A histidine, set in a loop with a threonine, a glycine and a tyrosine, marked the site studied on the target, a DUF4431 domain-containing protein from Hyphomicrobiales. The binder was a helical minibinder of 77 residues. Nothing was measured in a laboratory: all structures were computed, and each effect was judged from those predictions.

Target sequence: MRLKYVLGAAILMVLSTPAMAQECARWGEPAELSGILVEGIYPGPPEYESVERGDAAYTALLLHLTTPICVSEGSDPEEPAIESTELVQLACSPKRISRLKSGERITVSGTLFSAHTGYHVTPALLDCQ

Starting binder sequence: RPKMTLEYIFKQLTRYLVKGKLPAIVRKRLAANPELAAEHEEFKERFLAFLAAGGKDKAALRELGDEFQAFLNRVSQ

Computed backbone of the complex, before any changes:
């Protein structure tokens, strides 16, 4: 006398690979960044090297990120991969800037773009109009 | 932050004004604002004139470059 057990089909659990979560930001795509708003004084024209040696002073608004970000390489030669940055310069409209408080934790939405002028003091900037 | 050498300035002016290879943010803003687009065309005319004059006046290149840096900064504001 044989007992037959019919084993049901093996449960193939499609294991979702856990999203390896830390996907980098992408140039030109929407981003939402959080951090502490700070101001920095930087050298501007003509040499963009030293206020003490005669370059004009320029005040940049920076977001010191709560969590550093990376940015994937873009298609433009001026859109490099950024392995890690904890500072992002803000390029917001004056109206939007007027609502921001230096020294406070804020969240700002916009699109990332790469530094391309002497006024751009971080490798990635946030276009936040 | 890009190092603002005369070589970098010349390459940027060539790329942006002659070859028409603009950063995406700049293209977007010029398309939305005819006055900025007109200023951009004026910079193109000035750079072409600089090249036609021989392209060797370093002071003129620095001045044009500094004005273009300020313009690009306004465009991305």
């Amino acid at each position: 006398m044989r007992l037959k057990y019919v084993l049901g089909a093996a449960i193939l659990m499609v294991l979702s690979t856990p999203a390896m979560a830390q996907e980098c930001a992408r140039w030109g795509e929407p981003a939402e960044l959080s951090g502490i708003l700070v101001e920095g004084i930087y050298p501007g024209p003509p040499e963009y090297e030293s206020v003490e040696r005669g370059d004009a002073a320029y005040t940049a608004l920076l977001l010191h990120l709560t969590t550093p970000i990376c940015v994937s390489e873009g298609s433009d030669p001026e859109e490099p991969a950024i392995e890690s940055t904890e500072l992002v310069q803000l390029a917001c409209s004056p109206k939007r800037i007027s609502r921001l408080k230096s020294g406070e934790r804020i969240t700002v939405s916009g699109t990332l773009f790469s530094a391309h002028t002497g006024y751009h003091v971080t490798p990635a900037l946030l276009d936040c109009q | 932050r890009p190092k603002m050498t005369l070589e970098y300035i010349f390459k940027q002016l060539t790329r942006y004004l002659v070859k028409g290879k603009l950063p995406a943010i700049v293209r977007k803003r010029l398309a939305a604002n005819p006055e900025l687009a007109a200023e951009h065309e004026e910079f193109k005319e000035r750079f072409l004139a600089f090249l036609a004059a021989g392209g060797k006046d370093k002071a003129a290149l620095r001045e044009l470059g500094d004005e273009f840096q300020a313009f690009l900064n306004r465009v991305s504001q």

Every change was made in the binder, and each mutant was built on and compared with the running best, initially the starting design.

## Mutant 1: Leu13 to Met

Leu13, in helix 1, had no persistent contact with the target. Changing it to Met gave a predicted improvement, and the change was carried forward. Met13 also stayed clear of the target, so the contacts did not explain the gain.

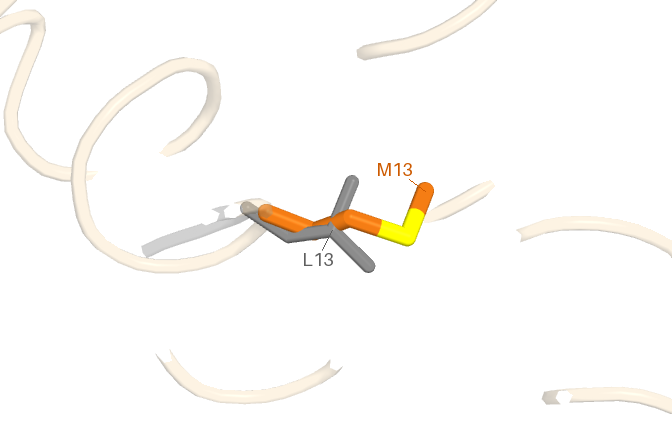
Leu13 to Met, with no target residue near enough to draw; close-ups show the old side chain in gray, the new one in orange and target residues in blue. Dashes in these pictures mark polar contacts in a single prediction; a bond that most other predictions lack is treated as absent in the text.

## Mutant 2: Asn73 to Ala

Asn73, in helix 4, rested against target Tyr119. With Ala in its place, predicted affinity was similar to that of the running best, and Asn was retained. Ala73 still touched Tyr119, suggesting that this contact did not need the amide group.

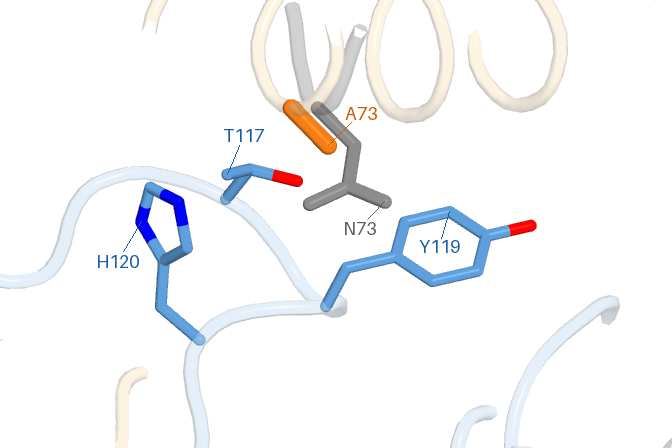
Asn73 to Ala, with target Thr117, Tyr119 and His120.

## Mutant 3: Lys28 to Leu

Lys28, in helix 2, formed a salt bridge with target Asp127. Changing it to Leu was predicted to hinder binding severely. The mutant could not be placed reliably on the target, so its contacts were unknown. Leucine cannot pair with a carboxylate, and the loss of positive charge near Asp127 was the likely cause.

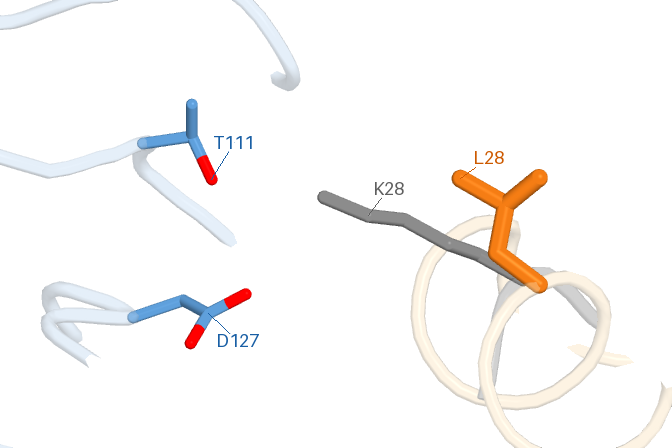
Lys28 to Leu, overlaid on the earlier design's pose, with target Thr111 and Asp127.

## Mutant 4: Arg15 to Tyr

Arg15, in helix 1, formed a salt bridge with target Glu78 in the running best, having paired with nearby Asp76 in the starting design. The Tyr mutant was predicted to be a greatly impaired binder. No dependable binding arrangement emerged. A neutral, rigid ring probably could not replace a long, positive side chain facing this acidic target loop.

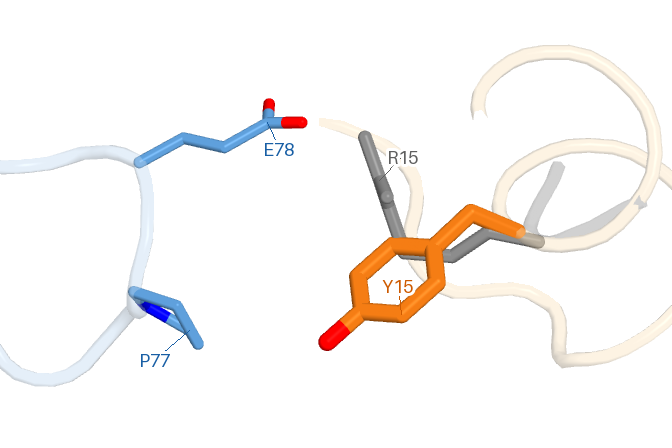
Arg15 to Tyr, overlaid on the earlier design's pose, with target Pro77 and Glu78.

## Mutant 5: Pro2 to Leu

Pro2, in the N-terminal loop, lay against target Ala115, His116 and Thr117. With Leu at this position, predicted affinity was higher, and the mutant became the running best. Leu2 touched the same residues. Its longer hydrophobic side chain may have fitted them more closely, or removing the proline ring may have let the backbone settle better.

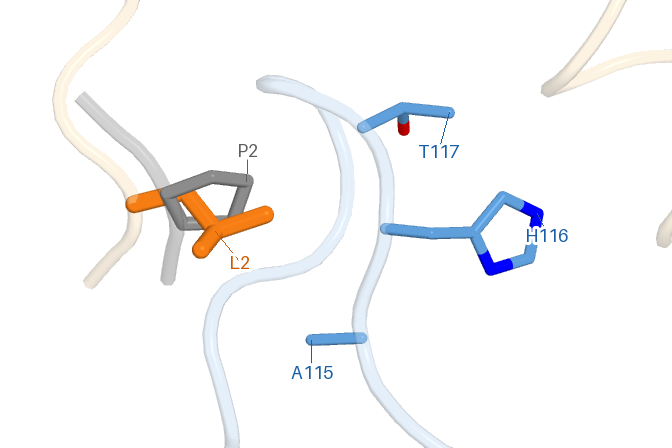
Pro2 to Leu, with target Ala115, His116 and Thr117.

## Mutant 6: Arg29 to Ile

Arg29, in helix 2, formed a salt bridge with target Asp127 and touched target Gln129. Changing it to Ile strongly hindered predicted binding. The position of the mutant on the target was left uncertain. As at binder position 28, a hydrocarbon had replaced a positive group beside Asp127, which suggested that this part of the target favored charge pairing over hydrophobic contact.

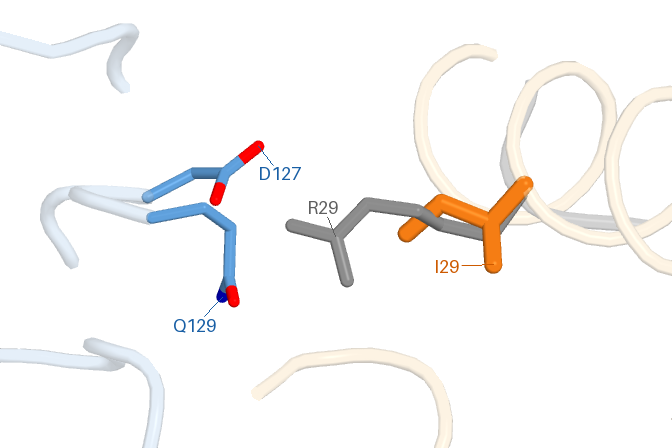
Arg29 to Ile, overlaid on the earlier design's pose, with target Asp127 and Gln129.

## Mutant 7: Pro23 to Leu and Leu72 to Pro

Pro23, in the loop before helix 2, touched target His116, while Leu72, in helix 4, touched target Thr117. Changing them to Leu and Pro, respectively, gave a much poorer binder in the prediction. No trustworthy complex was obtained. Proline tends to disrupt a helix and could have distorted helix 4, but the loop also lost a backbone constraint, and the two effects could not be separated.

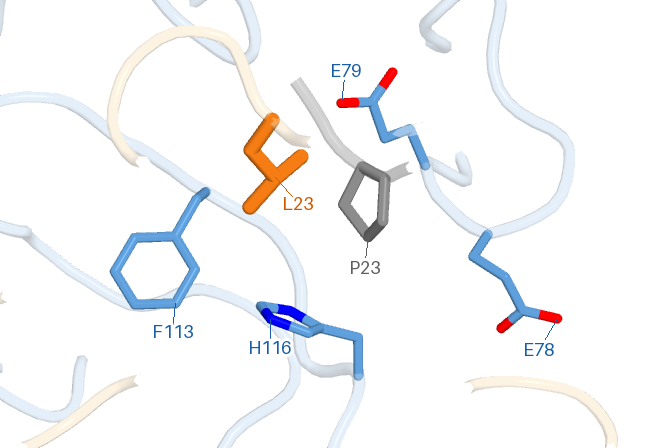
Pro23 to Leu, one of the paired changes, with target Glu78, Glu79, Phe113 and His116.

## Mutant 8: Leu2 to Phe

Leu2 contacted target Ala115, His116 and Thr117. With Phe in its place, predicted affinity was far lower than that of the running best. Phe2 reached the same residues, but binder Tyr8 lost its hydrogen bond to the backbone of target His116. The ring may have been too bulky to sit there without shifting the neighboring parts of the binder.

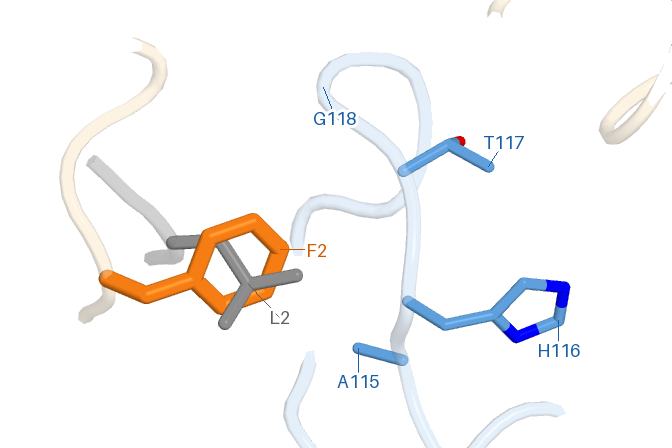
Leu2 to Phe, with target Ala115, His116, Thr117 and Gly118.

## Mutant 9: Leu2 to Val

Leu2, lying along target Ala115 to Thr117, was next changed to Val. This was predicted to hinder binding. Val2 made no lasting contact with the target, and binder Met4 no longer touched target Thr117. Valine, short and branched close to the backbone, probably lacked the reach of leucine and the shape that had let proline make contact. Fit appeared to matter more here than hydrophobicity alone.

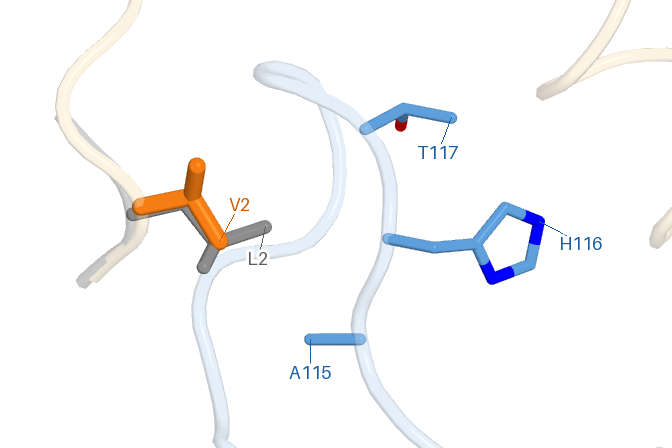
Leu2 to Val, with target Ala115, His116 and Thr117.

## Mutant 10: Arg1 to Gly

Arg1, at the N terminus, hydrogen-bonded to the backbone of target Pro43 and Gly118 and lay against target Val121. The Gly mutant was predicted to be a severely impaired binder. Gly1 held none of these contacts. Arginine combines a long aliphatic stem with a tip that donates hydrogen bonds, and removing it probably released an anchor spanning two separate stretches of the target chain.

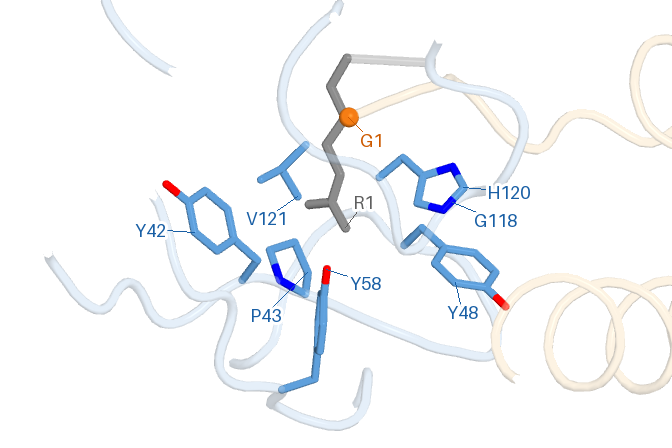
Arg1 to Gly, with target Tyr42, Pro43, Tyr48, Tyr58, Gly118, His120 and Val121.

## Mutant 11: Asn73 to Asp

Asn73, the helix 4 residue next to target Tyr119, was changed to Asp. Predicted affinity was lower than that of the running best. Asp73 still touched Tyr119. Since Ala had been tolerated and Asp is nearly the same size as Asn, the negative charge was the likely problem: a carboxylate is costly to shield from water beside an aromatic ring without a compensating partner.

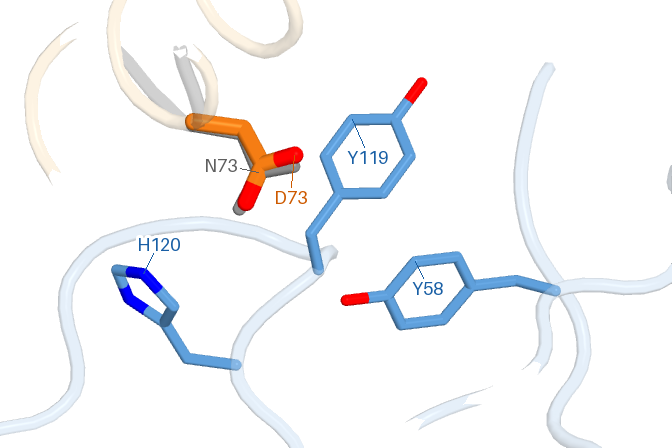
Asn73 to Asp, with target Tyr58, Tyr119 and His120.

## Mutant 12: Arg29 to Lys

Arg29 paired with target Asp127 and touched target Gln129. Changing it to Lys was predicted to help binding, and the change was carried forward. Lys29 kept the salt bridge, although the Gln129 contact disappeared, as did the hydrogen bond from binder Tyr8 to the target His116 backbone. Those contacts therefore seemed dispensable. Together with the Ile result, this pointed to a need for positive charge, though the contacts did not show why Lys outperformed Arg.

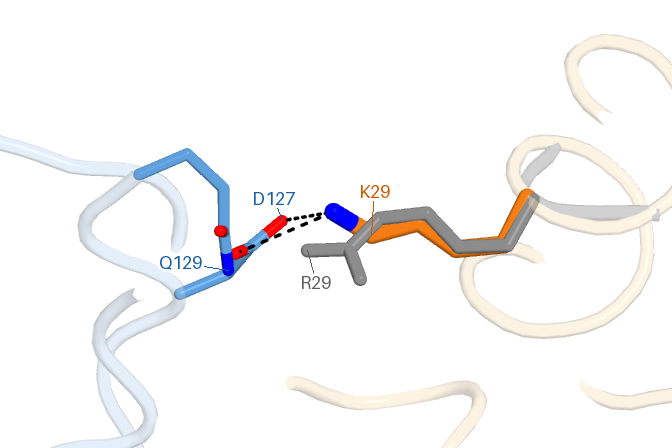
Arg29 to Lys, with target Asp127 and Gln129.

## Mutant 13: Gln12 to Arg

Gln12, in helix 1, hydrogen-bonded to the backbone of target His116. The Arg mutant was a greatly impaired binder by prediction. Arg12 kept that bond and added a salt bridge with target Glu78, but other contacts moved. Binder Ser76 switched its hydrogen bond from target His120 to His116, binder Leu2 left target Ala115, and binder Gln69 left target Tyr119. The larger side chain may have disturbed the fit around the histidine loop by more than the new salt bridge could repay.

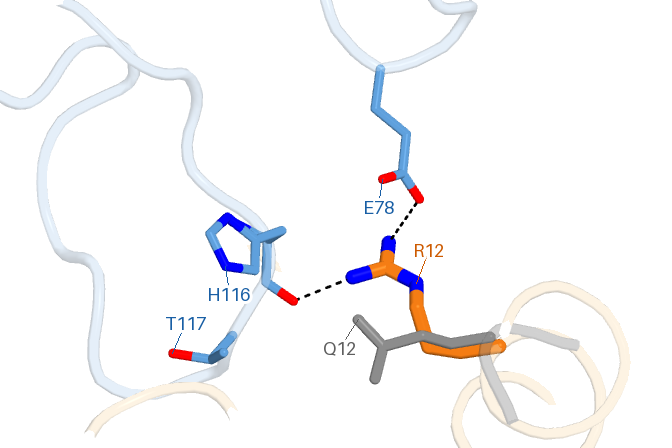
Gln12 to Arg, with target Glu78, His116 and Thr117.

## Mutant 14: Pro23 to Tyr and Lys29 to Ser

Pro23 touched target His116, and Lys29 formed a salt bridge with target Asp127. With Tyr and Ser in their respective places, predicted affinity fell far below that of the running best. The mutant could not be positioned with any certainty. Loss of the charge at position 29 was consistent with the Ile result, but a bulky ring replacing the loop proline could also have contributed. Neither change was tested alone.

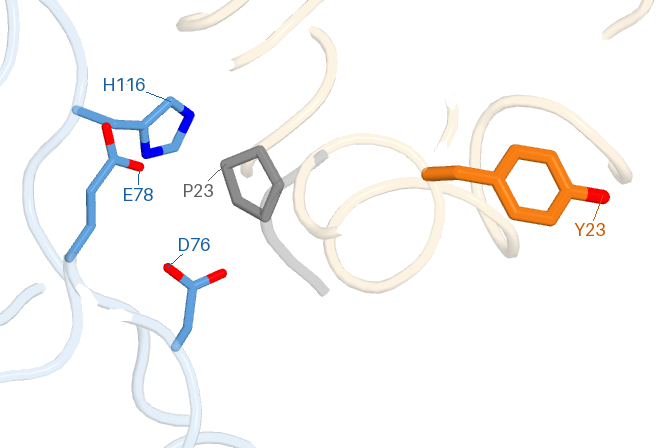
Pro23 to Tyr, one of the paired changes, overlaid on the earlier design's pose, with target Asp76, Glu78 and His116.

## Mutant 15: Ser76 to Met

Ser76, near the end of helix 4, touched target Phe113 and hydrogen-bonded to target His120. Changing it to Met was predicted to be neutral for binding, and Ser was retained. Met76 gave up the hydrogen bond and lay against target Phe113, His116 and Asp127. In the binder, Ala24 gained a backbone hydrogen bond to target Asp76, Ile25 reached target Thr111, and Pro23 lost contact with target His116. The gains and losses apparently balanced.

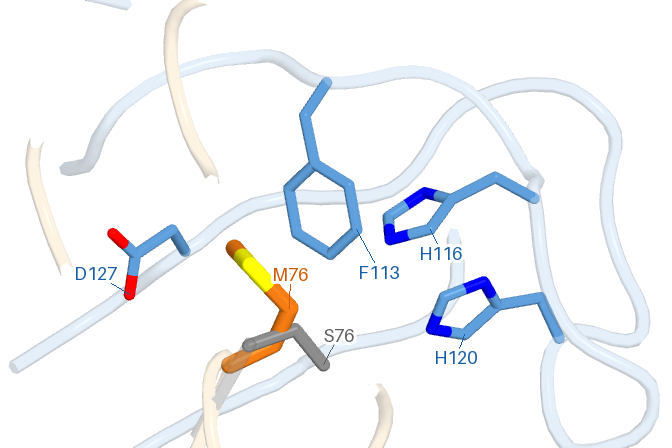
Ser76 to Met, with target Phe113, His116, His120 and Asp127.

## Mutant 16: Arg62 to Lys

Arg62, in helix 4, hydrogen-bonded to the backbone of target Pro46 and formed a salt bridge with target Glu47. The Lys mutant was predicted to be an equivalent binder, so Arg stayed. Lys62 kept the backbone bond and rested against Pro46, without the salt bridge. Target Tyr48 gained a hydrogen bond with binder Asp66 and lost contact with binder Gln69. The pairing with Glu47 thus appeared replaceable.

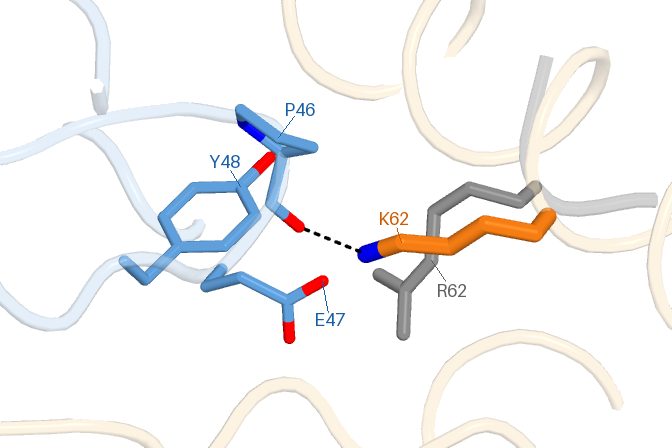
Arg62 to Lys, with target Pro46, Glu47 and Tyr48.

## Mutant 17: Phe10 to Arg and Asp66 to Asn

Phe10, in helix 1, had no regular contact with the target, while Asp66, in helix 4, touched target Pro46. With Arg and Asn in their respective places, predicted affinity was higher, and both changes were kept. Arg10 remained off the interface. Asn66 touched target Pro46 and Tyr48 and hydrogen-bonded to the Pro46 backbone and to Tyr48. Binder Ala24 gained a backbone hydrogen bond to target Asp76, while binder Gln69 lost contact with target Tyr119.

Unlike a carboxylate, an amide can donate a hydrogen bond to a backbone carbonyl, which offered a plausible explanation. However, both changes also made the binder more positive toward an acidic site, and neither could be credited alone.

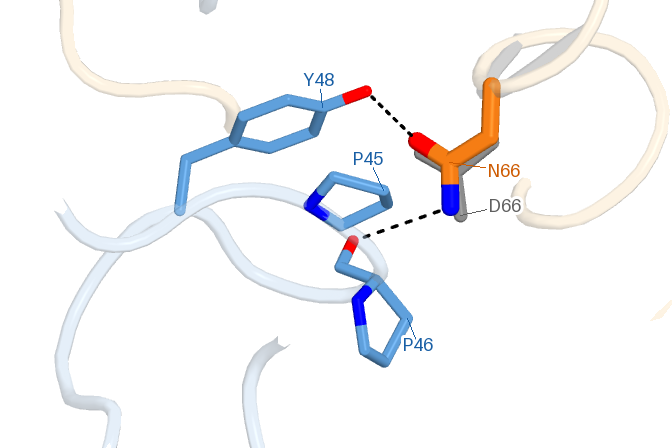
Asp66 to Asn, one of the paired changes, with target Pro45, Pro46 and Tyr48.

## The resulting design

The best design overall was mutant 17, which carried Pro2 to Leu, Phe10 to Arg, Leu13 to Met, Arg29 to Lys and Asp66 to Asn. It was predicted to bind far better than the starting design, and its interface was modelled with confidence.

Final binder sequence: RLKMTLEYIRKQMTRYLVKGKLPAIVRKKLAANPELAAEHEEFKERFLAFLAAGGKDKAALRELGNEFQAFLNRVSQ

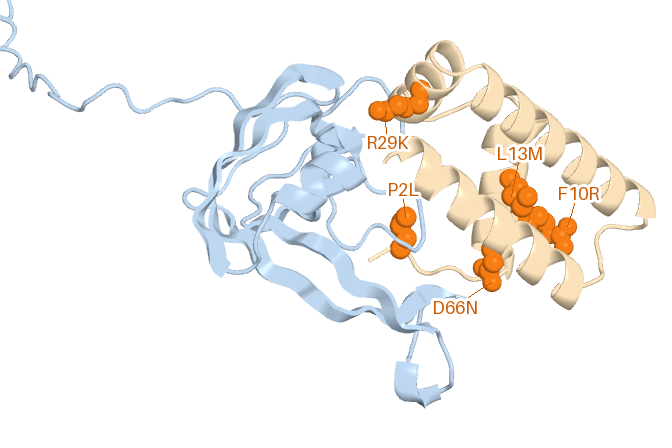
The whole final complex, with the target in pale blue, the binder in pale orange and side chains that differ from the start as orange spheres.

## What the predictions favored

The target loop from Ala115 to Val121 was the center of the modelled interface. Binder Leu2, Met4, Pro23, Val26 and Leu72 supplied nonpolar contacts around target His116 and Thr117, while binder Gln12 and Gln69 hydrogen-bonded to the loop backbone. The predictions favored Arg over Gly at binder position 1, Leu over Pro, Val or Phe at position 2, and Gln over Arg at position 12. Beside target Tyr119, position 73 accepted a small, neutral side chain, either Asn or Ala.

The acidic parts of the target favored positive partners: Lys28 and Lys29 on the binder near target Asp127, and Arg15 near target Asp76 and Glu78. Of these, only Lys29 showed a salt bridge in the final model, but replacing any of them with an uncharged residue caused a large predicted loss. At target Pro46 and Tyr48, the favored design presented hydrogen-bond donors, with Arg or Lys serving at binder position 62 and Asn at 66, the latter tested only alongside Arg10. Near target Phe113, binder Ile25 provided hydrophobic contact, and position 76 accepted Ser or Met.

The predictions argued against removing those positive side chains, placing a negative charge beside target Tyr119, or enlarging binder Leu2 or Gln12 against the histidine loop, even to gain a salt bridge. They also suggested caution in replacing binder Pro23 or putting a proline into helix 4, although that evidence came only from paired changes.